Biochemist: The target is RelE, the cytotoxic translational repressor of an alphaproteobacterial toxin-antitoxin system: MSKPLHTVVETPDYVADAKRAGTTEAERQRSVDTYAKTPDYGDEIQGSGGFRKGRVAGRGKGRSGGYRVVSIYLDETTPVFLVAVLSKGDRENFTDAEVAEFKKVATAIKSARRRSKQR

The starting design is a 64-residue minibinder: MKLKDEPLDFYIEPGENKSDEYIEEVLDFMKDYKEYLIKEKGLKEDVILEVRIKDGDKVRYYTI

Predicted complex (target, then binder):
Amino acid sequence: MSKPLHTVVETPDYVADAKRAGTTEAERQRSVDTYAKTPDYGDEIQGSGGFRKGRVAGRGKGRSGGYRVVSIYLDETTPVFLVAVLSKGDRENFTDAEVAEFKKVATAIKSARRRSKQR
Amino acid sequence: MKLKDEPLDFYIEPGENKSDEYIEEVLDFMKDYKEYLIKEKGLKEDVILEVRIKDGDKVRYYTI
């Protein structure tokens, strides 16, 4: 039987990145389905507080034809957030400053979740 | 405002939990995330974000 689906949030930055990359609605739905089934999909970005990067297959191309999705998944009680789409030409590695920014976002998500659970 | 021409959308595919209480928690969370964007990323304070929550073939719209 299929596993329970996890809640997926597409952020405004992710939607903007996806539009700029020319993704179709079907490709966006495939990304959502991937993270709904596997919220910790992808490789951890070290020091980011929970961010991951992973390739979701795009139409027409195998290994190299997908989109790189940046996501954050903290635990089973919070939604997984899709926060960016990276193009093939973007840097593979993030600077220390970029990682620090990811950590600030992770902290904001943790704070929002803690607030909703307590109140 | 500039964001009206292309609304800032959050698309949410609920998992197993679809209760009104869960949806309210998600919306409260998105309000805190909006505050982060305003304070740290230069989002204008008067921007309205649209949260779109899928419910099968339907989409429910919320503003924050």

Where do they meet?

Structural biologist: Every binding verdict here, like every structure, is computed rather than measured. The binder's first strand pairs with a target strand, with backbone hydrogen bonds from binder Y11 and E13 to target E10 and V8. The following loop reaches target P4, L5 and T7. The binder's helix lies against target F81 and a target helix bearing A108, A112 and R115.

Biochemist: How would you characterise the effect of M1G?

Structural biologist: Favourable: predicted binding improves. Neither methionine nor glycine at the binder's N-terminus keeps any contact with the target, and binder Y11 stops packing against target E10, so the contacts don't explain the gain. This becomes the working design, on which further replacements are made.

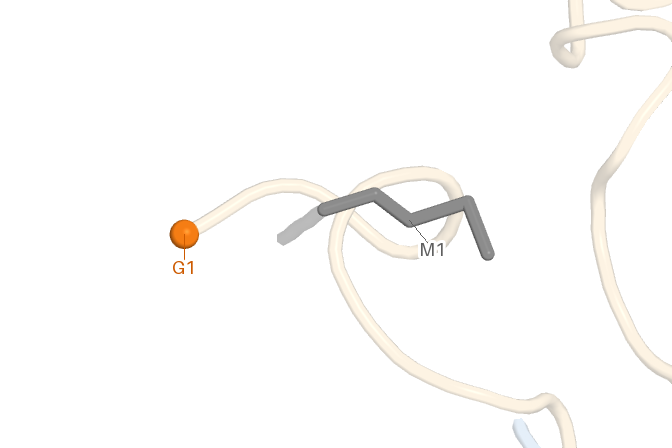
M1G, with the old binder laid onto the new pose and no target residue near enough to draw; close-ups show old side chains gray, new ones orange and target residues blue. Dashes in these pictures mark polar contacts in a single prediction; the description keeps to bonds found in a majority of the models.

Biochemist: What does I12V/E25R do to affinity?

Structural biologist: Predicted affinity decreases. In the binder's strand, I12 rests against target V9, whereas the shorter valine only grazes target T7. Helix position 25 brushes target S116 with either side chain. The binder shifts, bringing its M30 against target V9, but its Y11 leaves target V15 and its E16 loses a backbone bond to target L5. Trimming the isoleucine may loosen the strand, though neither replacement is tested alone.

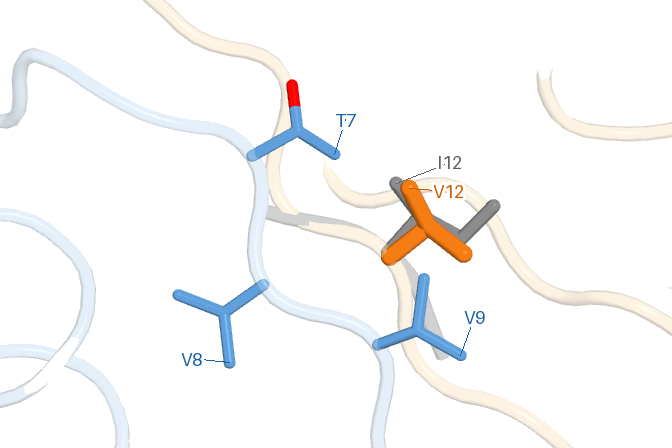
I12V with target T7, V8 and V9.

Biochemist: Does L8N/E25Q make a weaker or a stronger binder?

Structural biologist: A weaker one, by prediction. Binder position 8, in the first strand, skims target P12 as either leucine or asparagine. Binder Q25 now settles against target S116, and binder M30 against target V9. Those added contacts don't account for the decline, and the working design still carries only M1G.

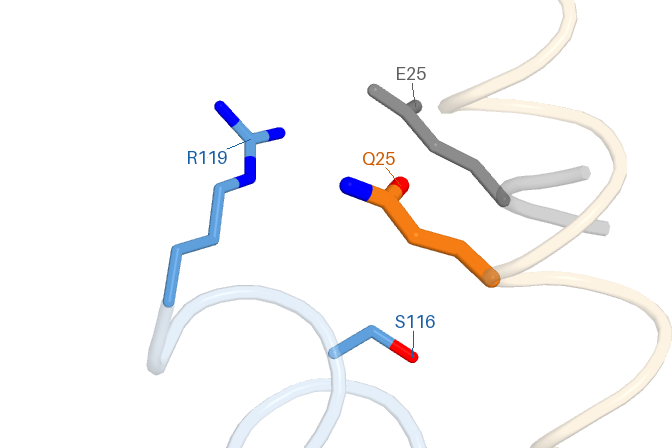
E25Q with target S116 and R119.

Biochemist: How does E16Q/Y36E compare with the working design?

Structural biologist: It is predicted to outperform it by a wide margin. On the binder's helix, Y36 lay against target V105 and A108. Glutamate instead lies along target A108, S111, A112 and R115, forming a salt bridge with the positively charged arginine. In the binder's loop, Q16 keeps the contact with target P4 and the backbone bond to L5, and adds packing on L5 and another hydrogen bond to its backbone.

Elsewhere, binder D32 gains a hydrogen bond to target S116, and binder Y11 and Y33 meet target E10 and F81 respectively, while binder F29 leaves target I109. Better charge matching and a firmer loop could both contribute. The working design is now M1G/E16Q/Y36E.

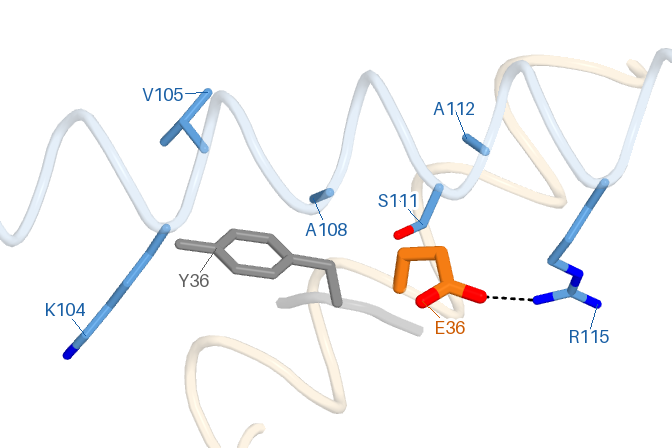
Y36E with target K104, V105, A108, S111, A112 and R115.

Biochemist: Is L8Q/D9N an upgrade or a downgrade?

Structural biologist: A predicted downgrade. Both strand positions stay at the fringe, 8 beside target P12 and 9 beside target E10, T11 and P12. Binder D32 loses its bond to target S116, but the contacts offer no clear cause. Both designs that make binder L8 polar fare worse, so the leucine may matter, although each includes a second replacement.

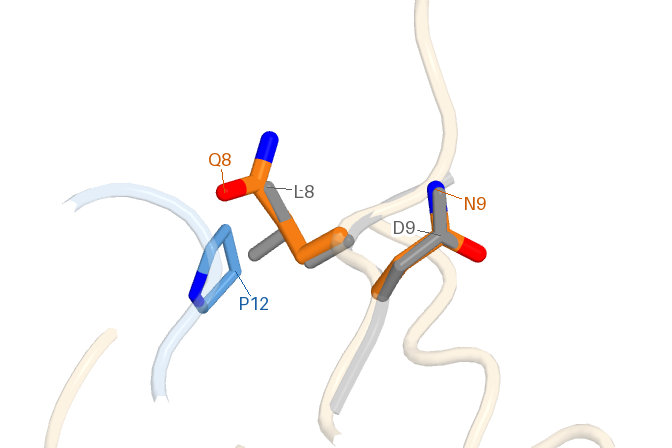
L8Q/D9N with target P12.

Biochemist: Would it bind better or worse after K2I/P14L?

Structural biologist: Neither; binding is expected to be similar. Binder position 2 has no lasting contact either way. In the loop after the first strand, P14 makes a backbone hydrogen bond to target T7, which leucine only grazes, so that bond seems dispensable. Neither replacement is kept.

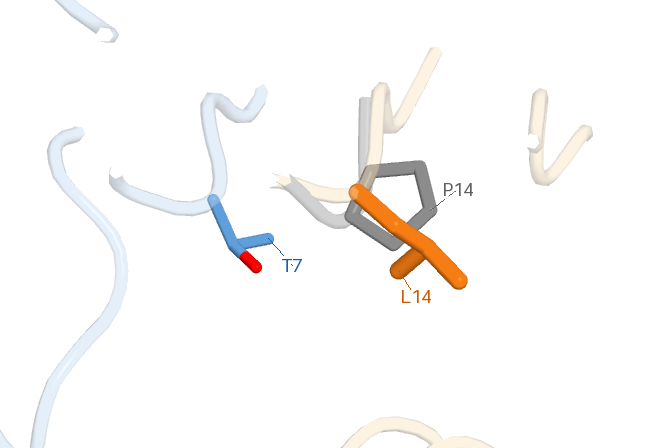
P14L with target T7.

Biochemist: What is the effect of E35K on binding?

Structural biologist: Neutral: predicted binding is essentially unaltered. E35, on the binder's helix, forms a salt bridge with target R115. Lysine puts a positive charge beside that arginine, and binder D32 loses its own bridge to it too. That would ordinarily be unfavourable, but perhaps binder E36 supplies enough of the pairing. The working design keeps E35.

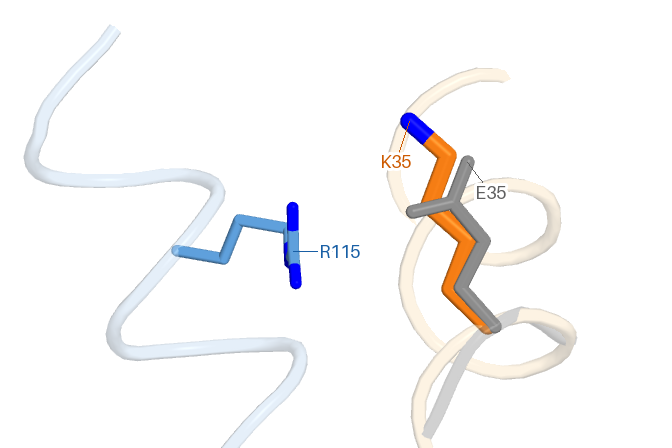
E35K with target R115.

Biochemist: How does affinity respond to E13D/E36D?

Structural biologist: There is no discernible effect on computed affinity. Both binder acids shorten by a carbon. D13 retains the backbone bond to target V8 and the packing on target V32, though it sits near the like charge of target D33. Binder D36 still bridges to target R115 and touches A108 and S111, adding hydrogen bonds to S111 and the A112 backbone. Binder D32 trades its bond to target S116 for a backbone bond to R115. Either acid appears to serve at 36, and the working design stays as it is.

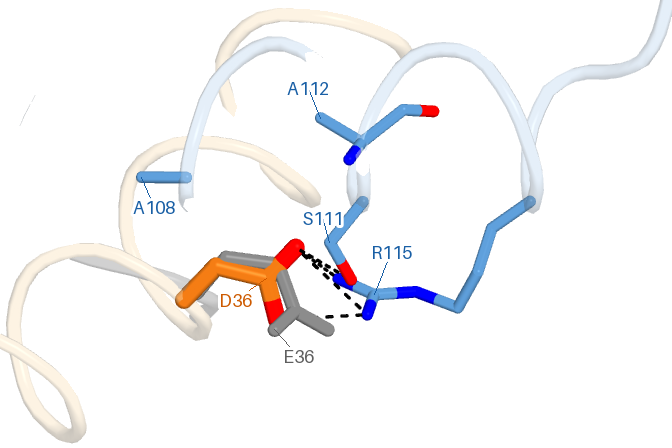
E36D with target A108, S111, A112 and R115.

Biochemist: Is the binder stronger or weaker with Y11F?

Structural biologist: About equivalent, as modelled. Phenylalanine preserves the strand's backbone bond to target E10 and its packing against E10 and V15, so the tyrosine hydroxyl seems to add little. The bond from binder D32 to target S116 disappears without evident cost, making it a poor explanation for other designs' losses. Y11 stays.

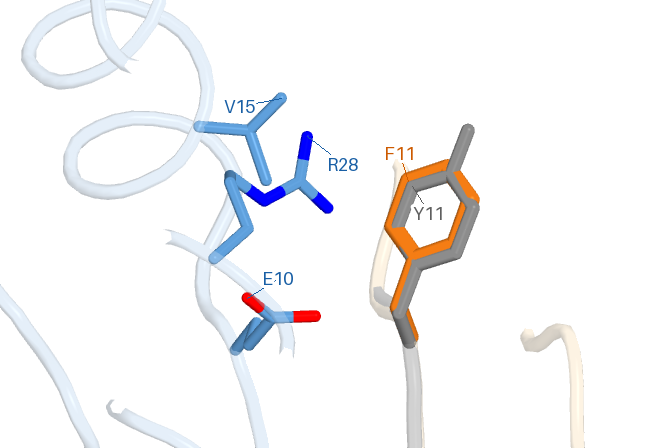
Y11F with target E10, V15 and R28.

Biochemist: How does P14Q/Y33L fare against the working design?

Structural biologist: It is predicted to underperform it badly. On the binder's helix, Y33 covers a hydrophobic patch of target F81, A108 and I109. Leucine touches all of these, plus A112. Binder Q14 loses proline's backbone bond to target T7. Binder Q16 also loses its added bond to target L5, D32 its bond to target S116, and E36 its packing on target R115.

Since leucine was tolerated at 14, I suspect the missing aromatic ring at 33, but glutamine could disturb the loop in its own way. The pair is set aside.

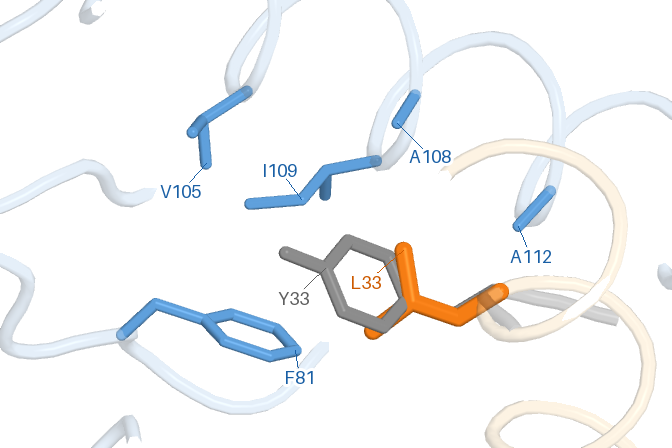
Y33L with target F81, V105, A108, I109 and A112.

Biochemist: Should I12R/P14A count as a step up or down?

Structural biologist: A large step down in predicted binding. Binder R12 gives up isoleucine's packing on target V9 and merely brushes V8, while binder A14 loses the bond to target T7 and skims L5. The binder shifts. Its M30 reaches target V9, but its F10 leaves target T11, and its Y11 loses both target V15 and the backbone bond to E10. A long, charged side chain probably suits this hydrophobic spot poorly. Both designs that replace I12 move the binder and are rejected, though neither isolates that position.

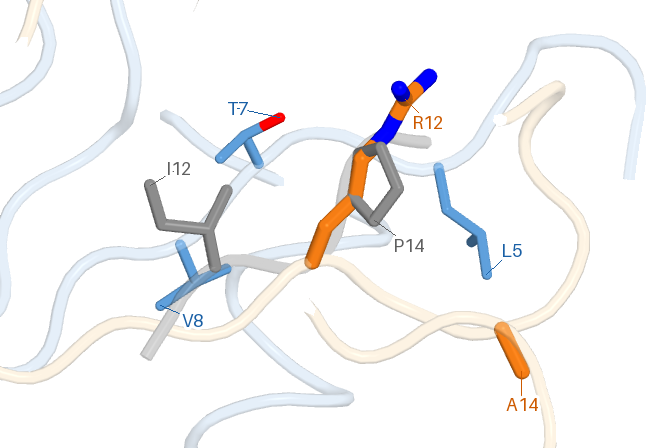
I12R/P14A, with the old binder laid onto the new pose, beside target L5, T7 and V8.

Biochemist: Better or worse after E36L?

Structural biologist: Worse, according to the prediction. Leucine still lies against target A108, S111 and A112, but cannot form the salt bridge to R115. Binder E40 also parts from target K104, and binder D32 loses its bond to target S116. Because this replacement comes alone, it is the clearest sign that position 36 benefits from an acid. E36 is retained.

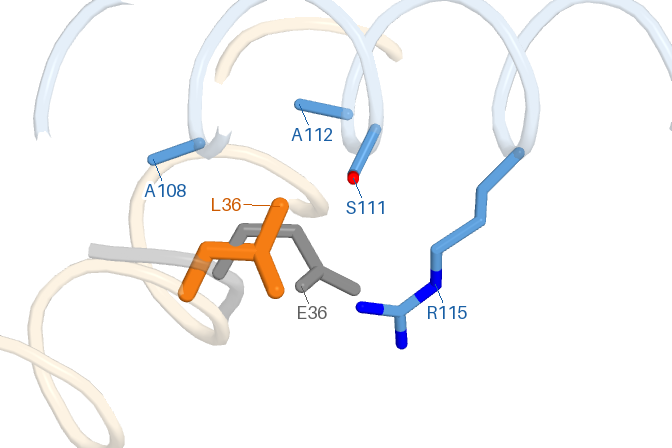
E36L with target A108, S111, A112 and R115.

Biochemist: How would you describe the effect of F10W/E36W?

Structural biologist: Very unfavourable: modelled binding suffers greatly. In the binder's strand, W10 meets target V9 in place of T11 and P12. On its helix, W36 lies against target K104, V105 and A108, with no bridge to R115. The binder moves, and although its E25 gains a salt bridge to target R113, its Q16 loses the backbone pairing with target L5 and its Y33 leaves target A108. The lost acid probably contributes, and either bulky ring may add to the damage.

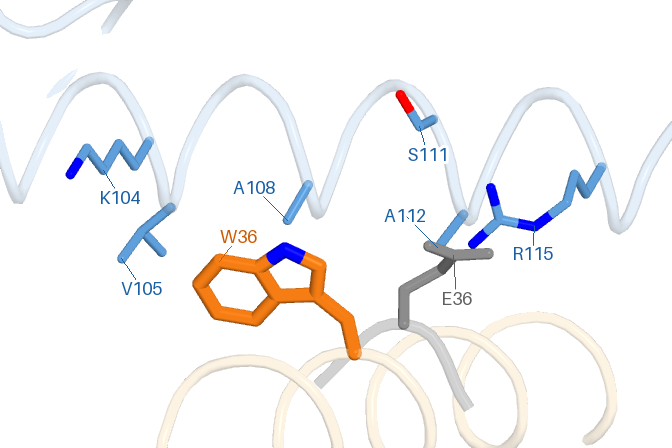
E36W with target K104, V105, A108, S111, A112 and R115.

Biochemist: What happens to affinity with F10Y?

Structural biologist: No discernible change is predicted. Tyrosine keeps phenylalanine's contacts with target T11 and P12 and adds V9. Meanwhile binder E36 leaves target A112, and binder K54 loses its hydrogen bond to target Q29. Either six-membered ring seems to fit this strand position, and the working design keeps F10.

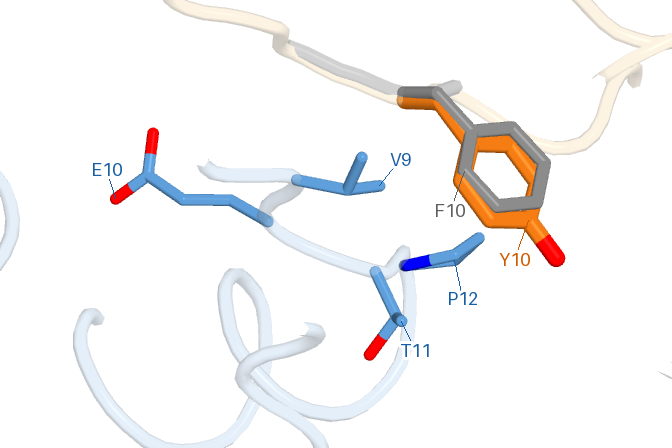
F10Y with target V9, E10, T11 and P12.

Biochemist: Does Y11W weaken or strengthen binding?

Structural biologist: Neither; the two are computed to be about equivalent. Tryptophan maintains the backbone bond and packing with target E10, though it loses target V15. All three aromatics at binder position 11 perform alike, suggesting that strand pairing matters more than the particular ring. The replacement is not carried forward.

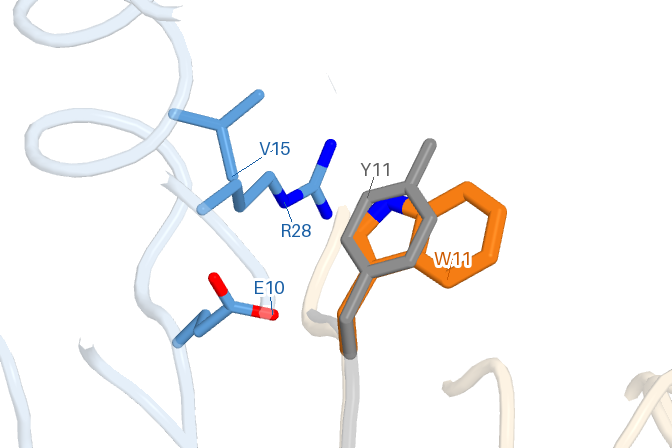
Y11W with target E10, V15 and R28.

Biochemist: Is D9V a downgrade or an upgrade?

Structural biologist: Essentially a lateral move in the predictions. Like aspartate, valine at this binder strand position makes only glancing contact with target E10, T11 and P12, which may be why it is tolerated. Binder K54 gains a salt bridge to target E10 without evident benefit, and D9 stays.

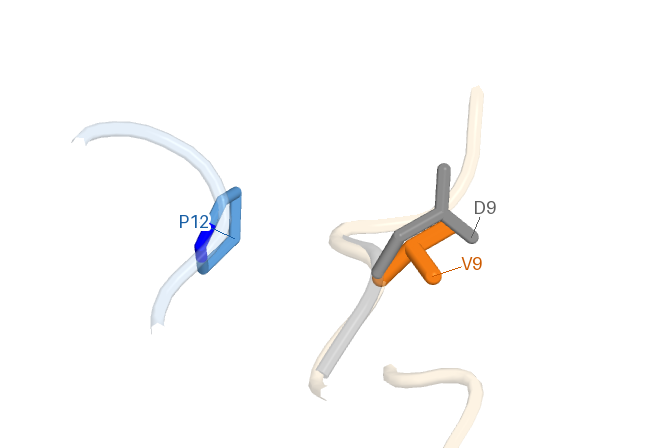
D9V with target P12.

Biochemist: Which design is best overall?

Structural biologist: M1G/E16Q/Y36E, which has a confidently modelled interface and is predicted to bind far better than the start: GKLKDEPLDFYIEPGQNKSDEYIEEVLDFMKDYKEELIKEKGLKEDVILEVRIKDGDKVRYYTI

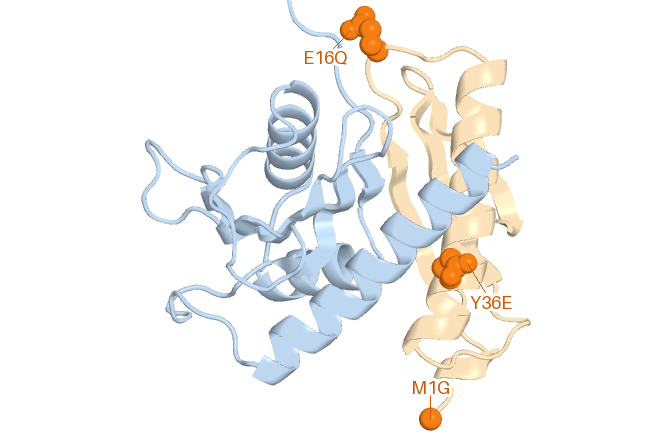
The whole final complex, with the target pale blue, the binder pale orange and side chains that differ from the start as orange spheres.

Biochemist: So what does this target want from a binder?

Structural biologist: The predictions favor a strand paired with target V8 and E10. Along it, the binder does well with phenylalanine or tyrosine at 10, any of the three aromatics tried at 11, and isoleucine at 12 against target V9. Glutamine at loop position 16 holds target L5, though its benefit is never separated from that of Y36E.

On the binder's helix, they favor an acid at 36 facing target R115, and probably an aromatic at 33 over target F81, A108 and I109, beside binder F29. Binder D32 and E35 also pair with target R115, but those bridges appear expendable. Glycine at binder position 1 helps for reasons the contacts don't reveal.

The predictions argue against a hydrophobic residue in place of the acid at 36. More tentatively, since the evidence comes from paired replacements, they disfavor a smaller or charged residue at 12, tryptophan at 10, leucine at 33 and a polar residue at 8.